The site considered here mixes two kinds of surface. Leucine, phenylalanine and tyrosine side chains form a greasy patch that rewards burial, while several glutamates and one arginine lie close by and lose favorable contact with water if they are covered without a partner. A binder therefore has to fill the oily part snugly and also answer charges of both signs. The target was the response regulator DivK from Lignipirellula cremea, and the binder was an antibody Fv, a VH domain paired with a VL domain. All structures and outcomes below were computed; nothing was measured in a laboratory.

Target sequence: MPKILLIEDNESNRDLITRYLELFEYEVATATNGWEGLKRIQEEHAGIDLVLMDMNLPELDGWEVARRVKAEEATRGLPIIALTAHAMVGDRERALAAGCDDYATKPIDFPILFSKMESLQSKASI

Starting VH and VL sequences: VH: EVKLEESGGGLVQPGGSMKLSCAASGFTISDDIMNWVRQSPEKGLEWVAEIRQSGDVPAIYYAESVKERFTILRDDSKSSVYLQMNSLRAEDTGIYYCSRLKAYRDGGTRYFKIVWGAGTTVTVSS VL: DIQMTQSPTSLSASVGETVTITCRTSENVYGLLTWYQQKQGKSPQVLVYNANKLADGVPSRFSGSGSGTQYSLKINSLQPEDFGTYYCQHILIYPLTFGGGTKLEIK

Modelled complex:
Amino acid sequence: MPKILLIEDNESNRDLITRYLELFEYEVATATNGWEGLKRIQEEHAGIDLVLMDMNLPELDGWEVARRVKAEEATRGLPIIALTAHAMVGDRERALAAGCDDYATKPIDFPILFSKMESLQSKASI
Amino acid sequence: EVKLEESGGGLVQPGGSMKLSCAASGFTISDDIMNWVRQSPEKGLEWVAEIRQSGDVPAIYYAESVKERFTILRDDSKSSVYLQMNSLRAEDTGIYYCSRLKAYRDGGTRYFKIVWGAGTTVTVSS
Amino acid sequence: DIQMTQSPTSLSASVGETVTITCRTSENVYGLLTWYQQKQGKSPQVLVYNANKLADGVPSRFSGSGSGTQYSLKINSLQPEDFGTYYCQHILIYPLTFGGGTKLEIK
């Protein structure tokens, strides 16, 4: 059962995404801000298969979390999918430049998100 | 084929207790999400409780109207789910169904299948 | 809580007619909506999963559609066995609420 770290400060979005993933046989851990998310990645990365991260996080934002995760050899291989309000110009390009491996726009298209998650996981496992 | 059979219903006085059982046949239920749903003329169909797939500590959720009075339990070795009902009230009267929710894939599409039992009647009356 | 509003509450129709039952949700349920048929004295039986996937063994005259907050169940060419009560349910977030039902009666 793949384990996902969801970094999302909005409680309603966090509950919705967690429920949807768990219904389809993902295990979900959560963090509510960038510092908590970064700390969990640093301490638990070996048990995390993929990160879903809102880019607009309080305190330490998602762009900075992604950059720090990808700068460290121990964690840089951890796939990150950015959750963005894609209606804003350049958010996709900015997520990828920060080192995110893919992105998804809000409101989330879950079939597309699952396809992206599976693509990143199949590259990591054989 | 999955089949669910509820039992343990009957007549009980207000303030009393009752334990419902739901036996699954044809497979083990460890990968399944299990629910209790009740039906009454006044409230129609009402979700009561859910227990997630087995694991170290499966997540459990309750409707607010039954919280702290009802306990859902699973016993995967007996392919069974239980609903312990305490401090029963007249408004708990109804037909209680158990149901199984299981995730499936059809090509790239994710969906669920839901199986219901035949129901067991609980009557809370003086 | 997500409110589930079915309409109409009751409906009379003749064999051979086509009917549509609607379910409006107070919040987006992302297609995690199930349609049930209940005959008197029986448990609910699933007709449609995921808003539009027909359950095994259900006749093709049944179809589901919709997205977001608006969903429909269409029954083409009603048969005598189609009369009963129809319910929608979402399974997105707790509580997993049901619609109030639509009673479909023979005219």

Residues were numbered sequentially along each chain. In the starting model, VH Glu50 formed a salt bridge with target Arg19, and VH Arg52 formed one with target Glu22, although Arg52 also sat close to the like-charged Arg19. In the third VH loop, Arg105 and Arg110 both paired with target Glu118, Arg110 also hydrogen-bonded to target Tyr26, and Phe112 lay against target Leu23 and Phe24. From VL, Tyr30, Leu32 and Leu92 covered target Leu16, Tyr20, Phe24 and Phe110, while Ile91, Leu92 and Tyr94 hydrogen-bonded to Arg19. Each step below was applied to the parent, meaning the best design so far.

Step 1 combined VH tyrosine 111 to leucine with VL leucine 92 to tyrosine, and the modelled interaction became much weaker. In the parent, VH Tyr111 made only light contact with target Phe24. VL Leu92 did more: its side chain rested against target Leu16 and its backbone hydrogen-bonded to Arg19. The model gave the variant no reliable placement, so its new contacts could not be read. The larger, more polar tyrosine may have fitted poorly beside Leu16, but the two substitutions were not separated. The starting design remained the parent.

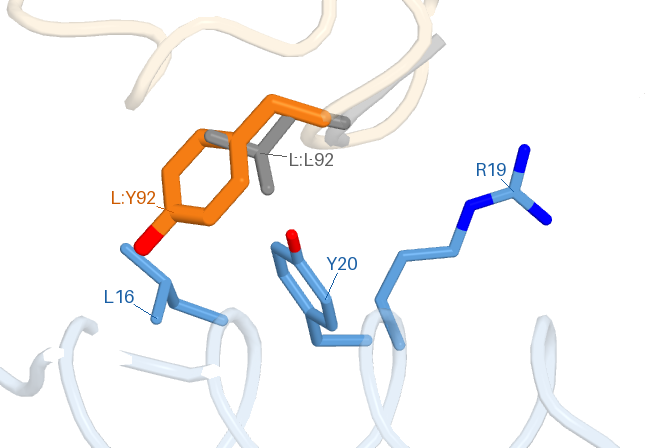
Close-up of VL leucine 92 to tyrosine, with the variant laid onto the earlier design's pose, showing the old side chain in gray, the new one in orange and target residues Leu16, Arg19 and Tyr20 in blue. Dashes in these pictures mark polar contacts in a single prediction; only those that persist from model to model count as bonds in the text.

Step 2 made three conservative substitutions: VH arginine 52 to lysine, VH arginine 110 to lysine, and VL tyrosine 30 to phenylalanine. The variant ranked far lower than the parent. Arg52 had paired with target Glu22; Arg110 had paired with Glu118, hydrogen-bonded to Tyr26 and lain against Phe24 and Phe114; VL Tyr30 had covered Leu16 and Phe110. No dependable pose emerged. Lysine keeps the positive charge but has fewer hydrogen-bonding groups than arginine, which may have mattered at either VH position. The parent was unchanged.

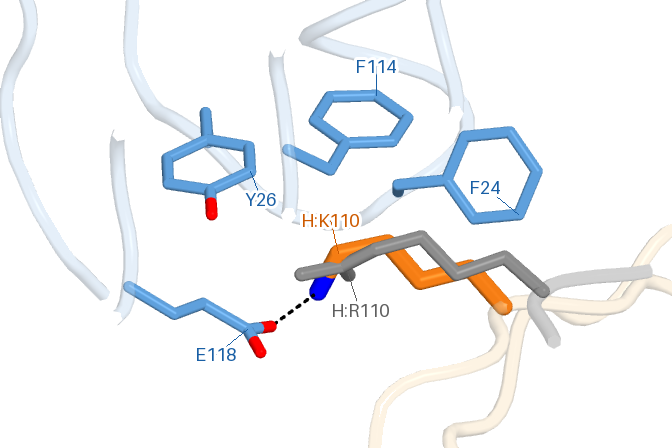
Close-up of VH arginine 110 to lysine, with target residues Phe24, Tyr26, Phe114 and Glu118.

Step 3 changed VH arginine 110 to tyrosine, VH phenylalanine 112 to threonine, and VL glycine 31 to glutamate. By the model, this variant was more likely to bind, and it became the new parent. Tyr110 gave up the salt bridge to target Glu118 and the hydrogen bond to Tyr26, but stayed against Phe24 and Phe114, reached Pro111, and hydrogen-bonded to the backbone of Pro111. Thr112 kept contact with Phe24 and lost Leu23, which VH Ala103 now touched instead. VL residue 31 had no steady target contact before or after. With gains and losses this mixed, the contacts do not explain the improvement.

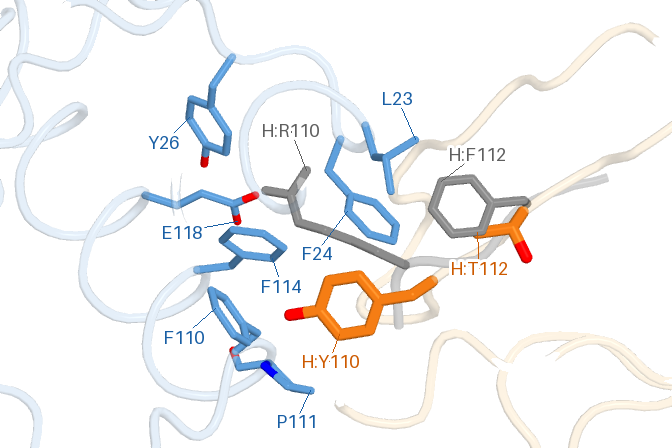
Close-up of VH arginine 110 to tyrosine and VH phenylalanine 112 to threonine, with target residues Leu23, Phe24, Tyr26, Phe110, Pro111, Phe114 and Glu118.

In step 4 the substitutions were VH lysine 102 to alanine, VH tyrosine 110 back to arginine, and VL leucine 92 to phenylalanine. A large predicted loss followed, and the step 3 design stayed the parent. Arg110 recovered its salt bridge to target Glu118 and its hydrogen bond to Tyr26. Elsewhere, Ala102 could no longer form the salt bridge that Lys102 had made with target Glu25, and Phe92 kept Leu16 but lost both Tyr20 and the backbone hydrogen bond to Arg19. The whole pose also shifted. Losing the charge pair at 102 is a plausible contributor, though not an isolated one.

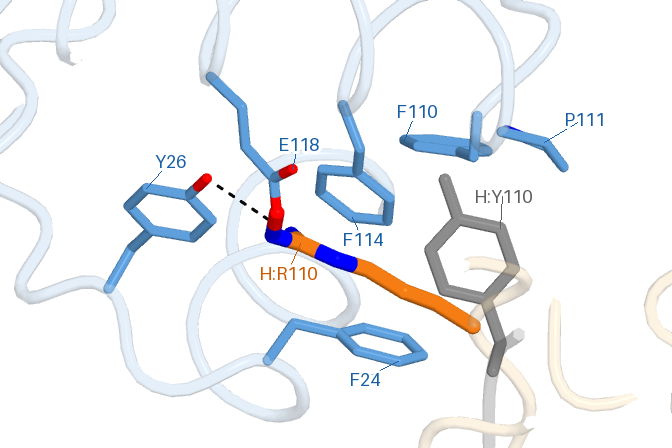
Close-up of VH tyrosine 110 to arginine, with target residues Phe24, Tyr26, Phe110, Pro111, Phe114 and Glu118.

Step 5 stayed within VL, changing tyrosine 94 to phenylalanine and leucine 96 to phenylalanine. The result ranked much worse than the parent, which was kept. Tyr94 had hydrogen-bonded to target Arg19 and lain against it; Phe94 retained only a light touch. Phe96 made fuller contact with Arg19 than Leu96 had, but the backbone hydrogen bond from VL Leu92 to Arg19 disappeared. Phenylalanine has no hydroxyl, so it could not replace the polar contact of Tyr94, a likely part of the loss.

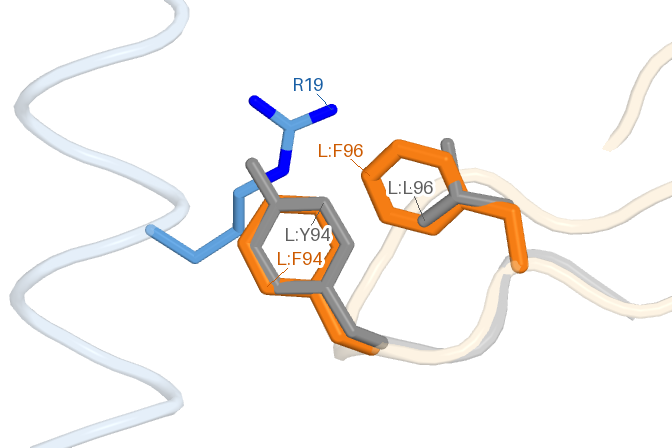
Close-up of VL tyrosine 94 to phenylalanine and VL leucine 96 to phenylalanine, with target residue Arg19.

Step 6 brought together VH isoleucine 33 to threonine, VH arginine 52 to phenylalanine, and VL leucine 96 to tyrosine. The modelled interaction was far weaker, and the parent stood. Ile33 and Leu96 had made only slight contact, with target Leu23 and Arg19 respectively, whereas Arg52 had held a salt bridge to Glu22. The variant could not be placed with any certainty. An uncharged phenylalanine cannot answer a glutamate's charge, which may explain some of the drop.

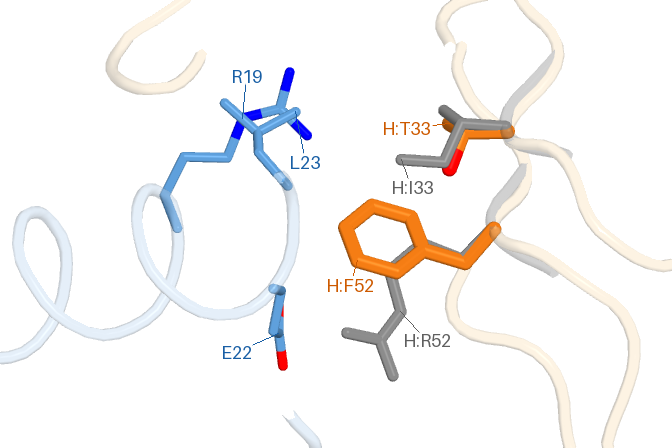
Close-up of VH arginine 52 to phenylalanine and VH isoleucine 33 to threonine, with the variant laid onto the earlier design's pose and target residues Arg19, Glu22 and Leu23.

Step 7 tested VH arginine 52 to alanine, VH leucine 101 to phenylalanine, and VH tyrosine 104 to phenylalanine. It, too, ranked far below the parent, which was retained. Arg52 again had the salt bridge to target Glu22 to lose; Leu101 had rested against Leu23, and Tyr104 had brushed Phe24 and Glu25. The model did not settle on a pose. Alanine at 52 removes both the charge and the reach, a reasonable but unproven cause.

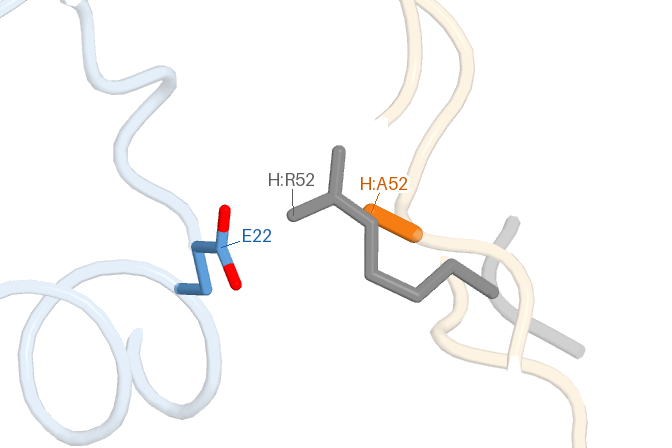
Close-up of VH arginine 52 to alanine, with target residue Glu22.

Step 8 placed three substitutions in VL: tyrosine 30 to aspartate, isoleucine 93 to tryptophan, and leucine 96 to phenylalanine. By the model, the variant was much less likely to bind, and the parent did not change. Tyr30 had covered target Leu16, Tyr20, Pro107 and Phe110, with its backbone hydrogen-bonded to Tyr20, while Ile93 had sat against Leu16. No trustworthy pose was available for the variant. A small, charged aspartate is a poor substitute for an aromatic ring among largely nonpolar neighbors, though the bulk added at 93 may also have hurt.

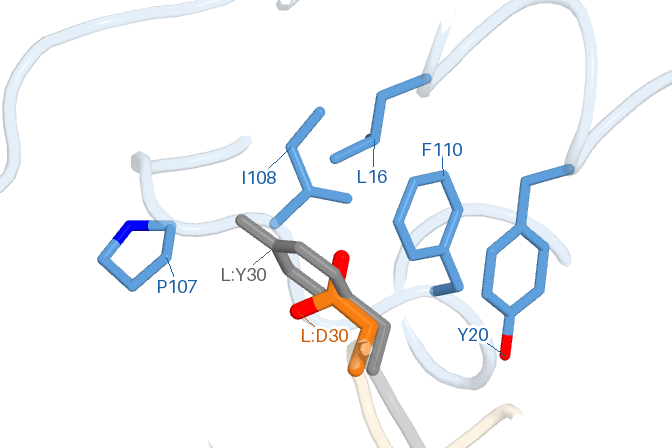
Close-up of VL tyrosine 30 to aspartate, with the variant laid onto the earlier design's pose and target residues Leu16, Tyr20, Pro107, Ile108 and Phe110.

Step 9 joined VH alanine 103 to tyrosine, VL leucine 32 to glutamate, and VL tyrosine 94 to tryptophan. The predicted loss was large, leaving the parent in place. Ala103 had fitted against target Leu23 and Phe24, Leu32 had covered Tyr20 and Phe24, and Tyr94 had supported Arg19 through contact and a hydrogen bond. The variant's placement was unresolved. Putting a charged glutamate where leucine had met two aromatic rings is the clearest chemical mismatch, but all three changes touched working contacts.

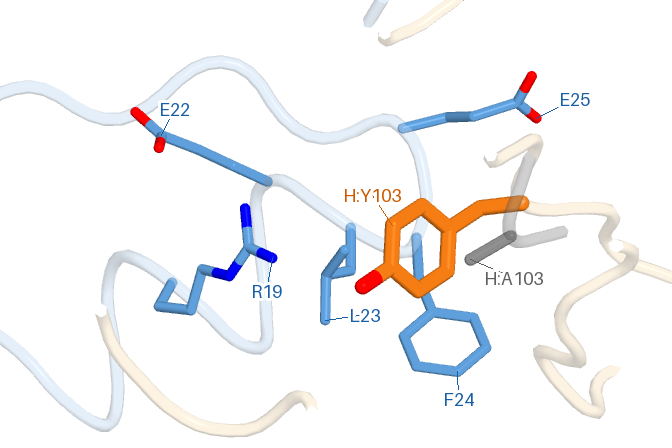
Close-up of VH alanine 103 to tyrosine, with the variant laid onto the earlier design's pose and target residues Arg19, Glu22, Leu23, Phe24 and Glu25.

Step 10 changed VH arginine 52 to isoleucine, VH tyrosine 110 to phenylalanine, and VL leucine 32 to arginine. The variant ranked far worse, so the parent carried on. The salt bridge from Arg52 to target Glu22, the side-chain hydrogen bond from Tyr110 to the backbone of Pro111, and the cover Leu32 gave Tyr20 and Phe24 were all at stake. The model offered no firm pose. Isoleucine and phenylalanine lack the polar groups they replaced, which fits the result without dividing the blame.

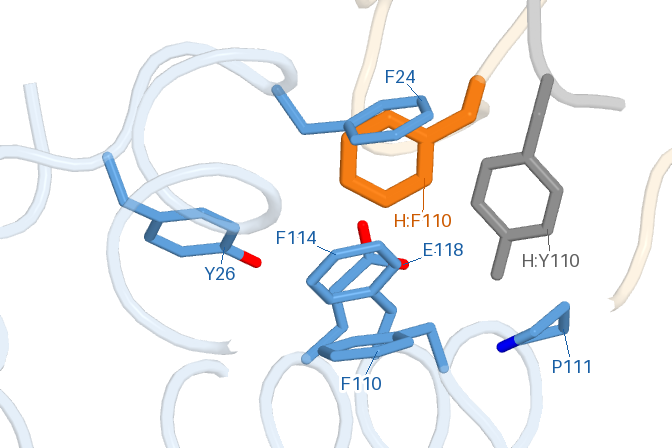
Close-up of VH tyrosine 110 to phenylalanine, with target residues Phe24, Tyr26, Phe110, Pro111, Phe114 and Glu118.

Step 11 introduced VH tyrosine 111 to proline, VL isoleucine 91 to leucine, and VL isoleucine 93 to alanine. The modelled interaction weakened greatly, and the parent was kept. Leu91 preserved the backbone hydrogen bond to target Arg19. Ala93, however, lost contact with Leu16, Pro111 lost the slight contact with Phe24, and the unchanged VH Thr112 came away from Phe24. Alanine is probably too small to fill the space isoleucine had occupied, although proline in the VH loop could also have contributed.

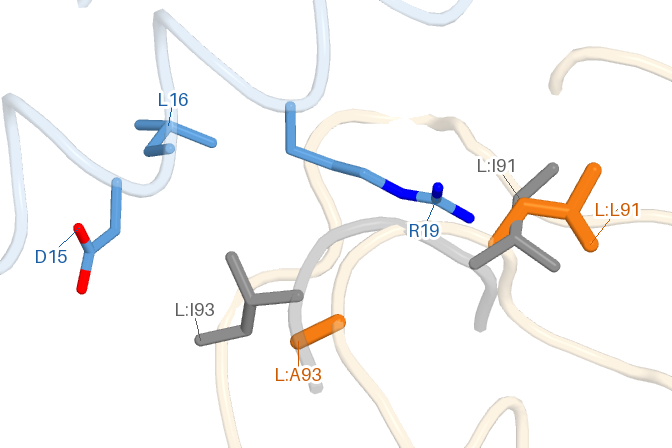
Close-up of VL isoleucine 91 to leucine and VL isoleucine 93 to alanine, with target residues Asp15, Leu16 and Arg19.

Step 12 consisted of VH isoleucine 33 to threonine, VH leucine 101 to asparagine, and VL leucine 92 to arginine. This variant ranked far lower, and the parent remained. Ile33 and Leu101 had both met target Leu23, the latter more fully; Leu92 had lain against Leu16 and Tyr20 while its backbone hydrogen-bonded to Arg19. Its pose was too uncertain to interpret. All three changes replaced greasy side chains with polar ones, and arginine 92 also brought a positive charge near Arg19, a likely source of repulsion.

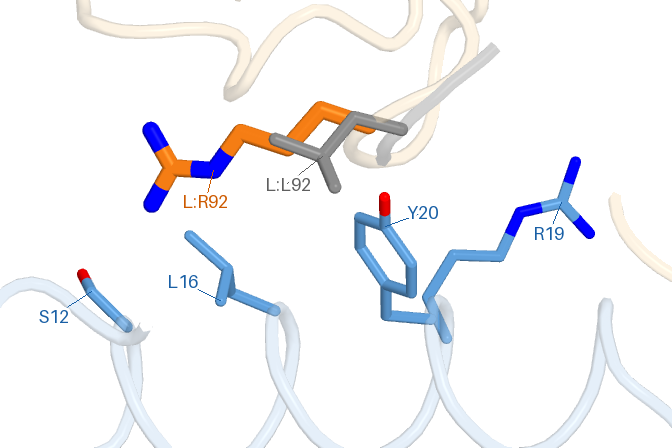
Close-up of VL leucine 92 to arginine, with the variant laid onto the earlier design's pose and target residues Ser12, Leu16, Arg19 and Tyr20.

Step 13 paired VH tyrosine 110 to arginine with VH threonine 112 to isoleucine. The model predicted a gain, and this design became the parent. Arg110 exchanged the hydrogen bond to the Pro111 backbone for a salt bridge to target Glu118 and a hydrogen bond to Tyr26, still lying against Phe24 and Phe114. Ile112 touched both Leu23 and Phe24, where Thr112 had reached only Phe24. A charge pair plus a greasier side chain suits this mixed surface, but the two effects cannot be told apart.

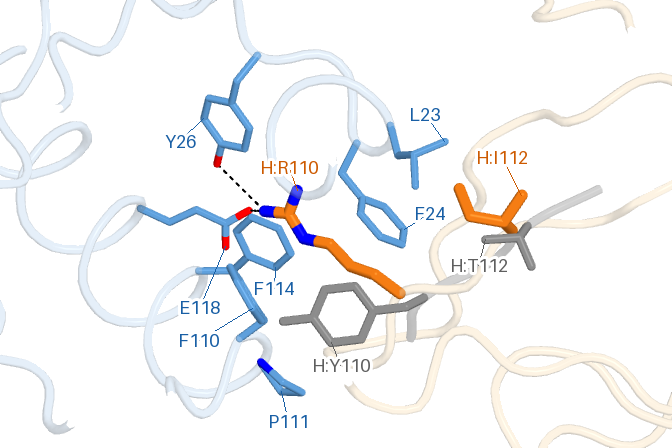
Close-up of VH tyrosine 110 to arginine and VH threonine 112 to isoleucine, with target residues Leu23, Phe24, Tyr26, Phe110, Pro111, Phe114 and Glu118.

Step 14 altered VH leucine 101 to tyrosine, VH arginine 110 to glutamine, and VH tyrosine 111 to asparagine. The predicted ranking was essentially level, and the parent was not replaced. Gln110 lost the salt bridge to target Glu118 and the hydrogen bond to Tyr26, but gained a hydrogen bond to Tyr20 and contact with Tyr20 and Pro111. Tyr101 made no steady contact, and Asn111 touched Phe24 as lightly as Tyr111 had. The new polar contact may have offset the lost charge pair.

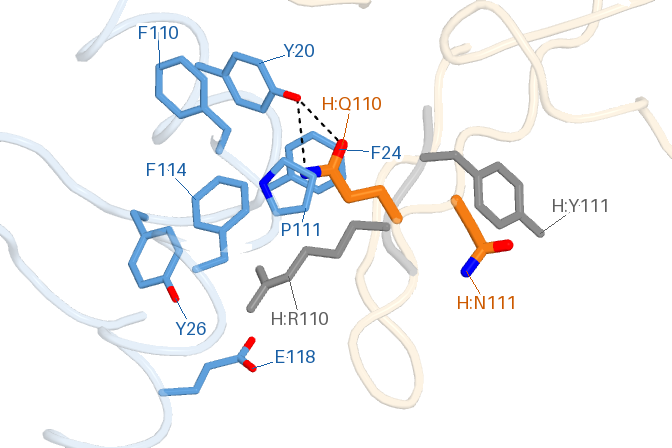
Close-up of VH arginine 110 to glutamine and VH tyrosine 111 to asparagine, with target residues Tyr20, Phe24, Tyr26, Phe110, Pro111, Phe114 and Glu118.

Step 15 made VH glutamine 53 to asparagine, VH aspartate 56 to glycine, and VL asparagine 28 to aspartate. The variant ranked better than the parent and replaced it. None of the three new residues had a steady target contact; only Gln53 had previously come near, lightly meeting target Glu22 and Glu25. The one visible gain was a hydrogen bond from the unchanged VH Ser54 to Glu22. That may have helped, but the contacts do not show which substitution produced it.

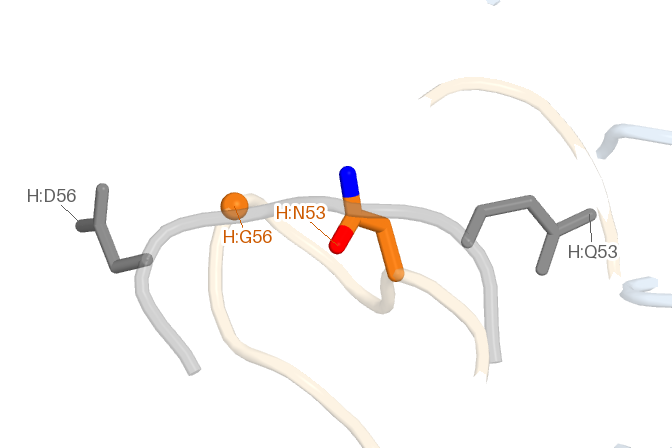
Close-up of VH glutamine 53 to asparagine and VH aspartate 56 to glycine, with the old binder laid onto the new pose and no target residue close enough to be drawn.

The step 15 design was the overall best and ranked far better than the starting design, with a confidently predicted interface. It differed from the start by VH phenylalanine 112 to isoleucine, glutamine 53 to asparagine and aspartate 56 to glycine, and by VL glycine 31 to glutamate and asparagine 28 to aspartate.

Final VH and VL sequences: VH: EVKLEESGGGLVQPGGSMKLSCAASGFTISDDIMNWVRQSPEKGLEWVAEIRNSGGVPAIYYAESVKERFTILRDDSKSSVYLQMNSLRAEDTGIYYCSRLKAYRDGGTRYIKIVWGAGTTVTVSS VL: DIQMTQSPTSLSASVGETVTITCRTSEDVYELLTWYQQKQGKSPQVLVYNANKLADGVPSRFSGSGSGTQYSLKINSLQPEDFGTYYCQHILIYPLTFGGGTKLEIK

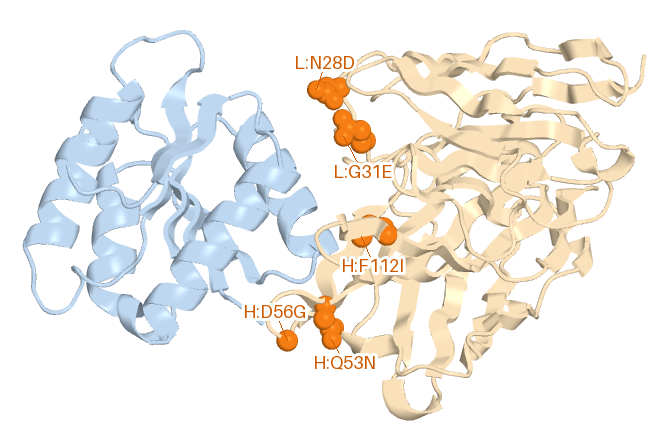
The whole final complex, with the target in pale blue, the binder in pale orange and the side chains that differ from the start as orange spheres.

Overall, the predictions favored a binder that matched charges around a well-filled greasy center. For the target's glutamates, they favored arginine at VH 52 facing Glu22, where lysine, phenylalanine, alanine and isoleucine all appeared in much weaker variants, and lysine at VH 102 facing Glu25. VH Glu50 and Arg105, paired with Arg19 and Glu118, were never varied, so their importance is inferred from contacts alone. VH 110 was more flexible: arginine served in the best design, and tyrosine and glutamine were tolerated in some combinations, while lysine and phenylalanine appeared only in poor ones.

For the greasy center, the model favored compact nonpolar residues at VH 33, 103 and 112, although threonine at 112 was also part of an improving step. In VL, it favored tyrosine at 30, leucine at 32 and 92, and isoleucine at 93, where both a larger and a smaller replacement coincided with large losses. Tyrosine at VL 94 suited Arg19 by combining contact with a hydrogen bond. The changes to avoid, by these predictions, are charged residues at VL 30, 32 or 92, loss of the positive charge at VH 52, and aromatic replacements at VL 96. Nearly all of these lessons come from combined substitutions, so each is a hypothesis to test singly.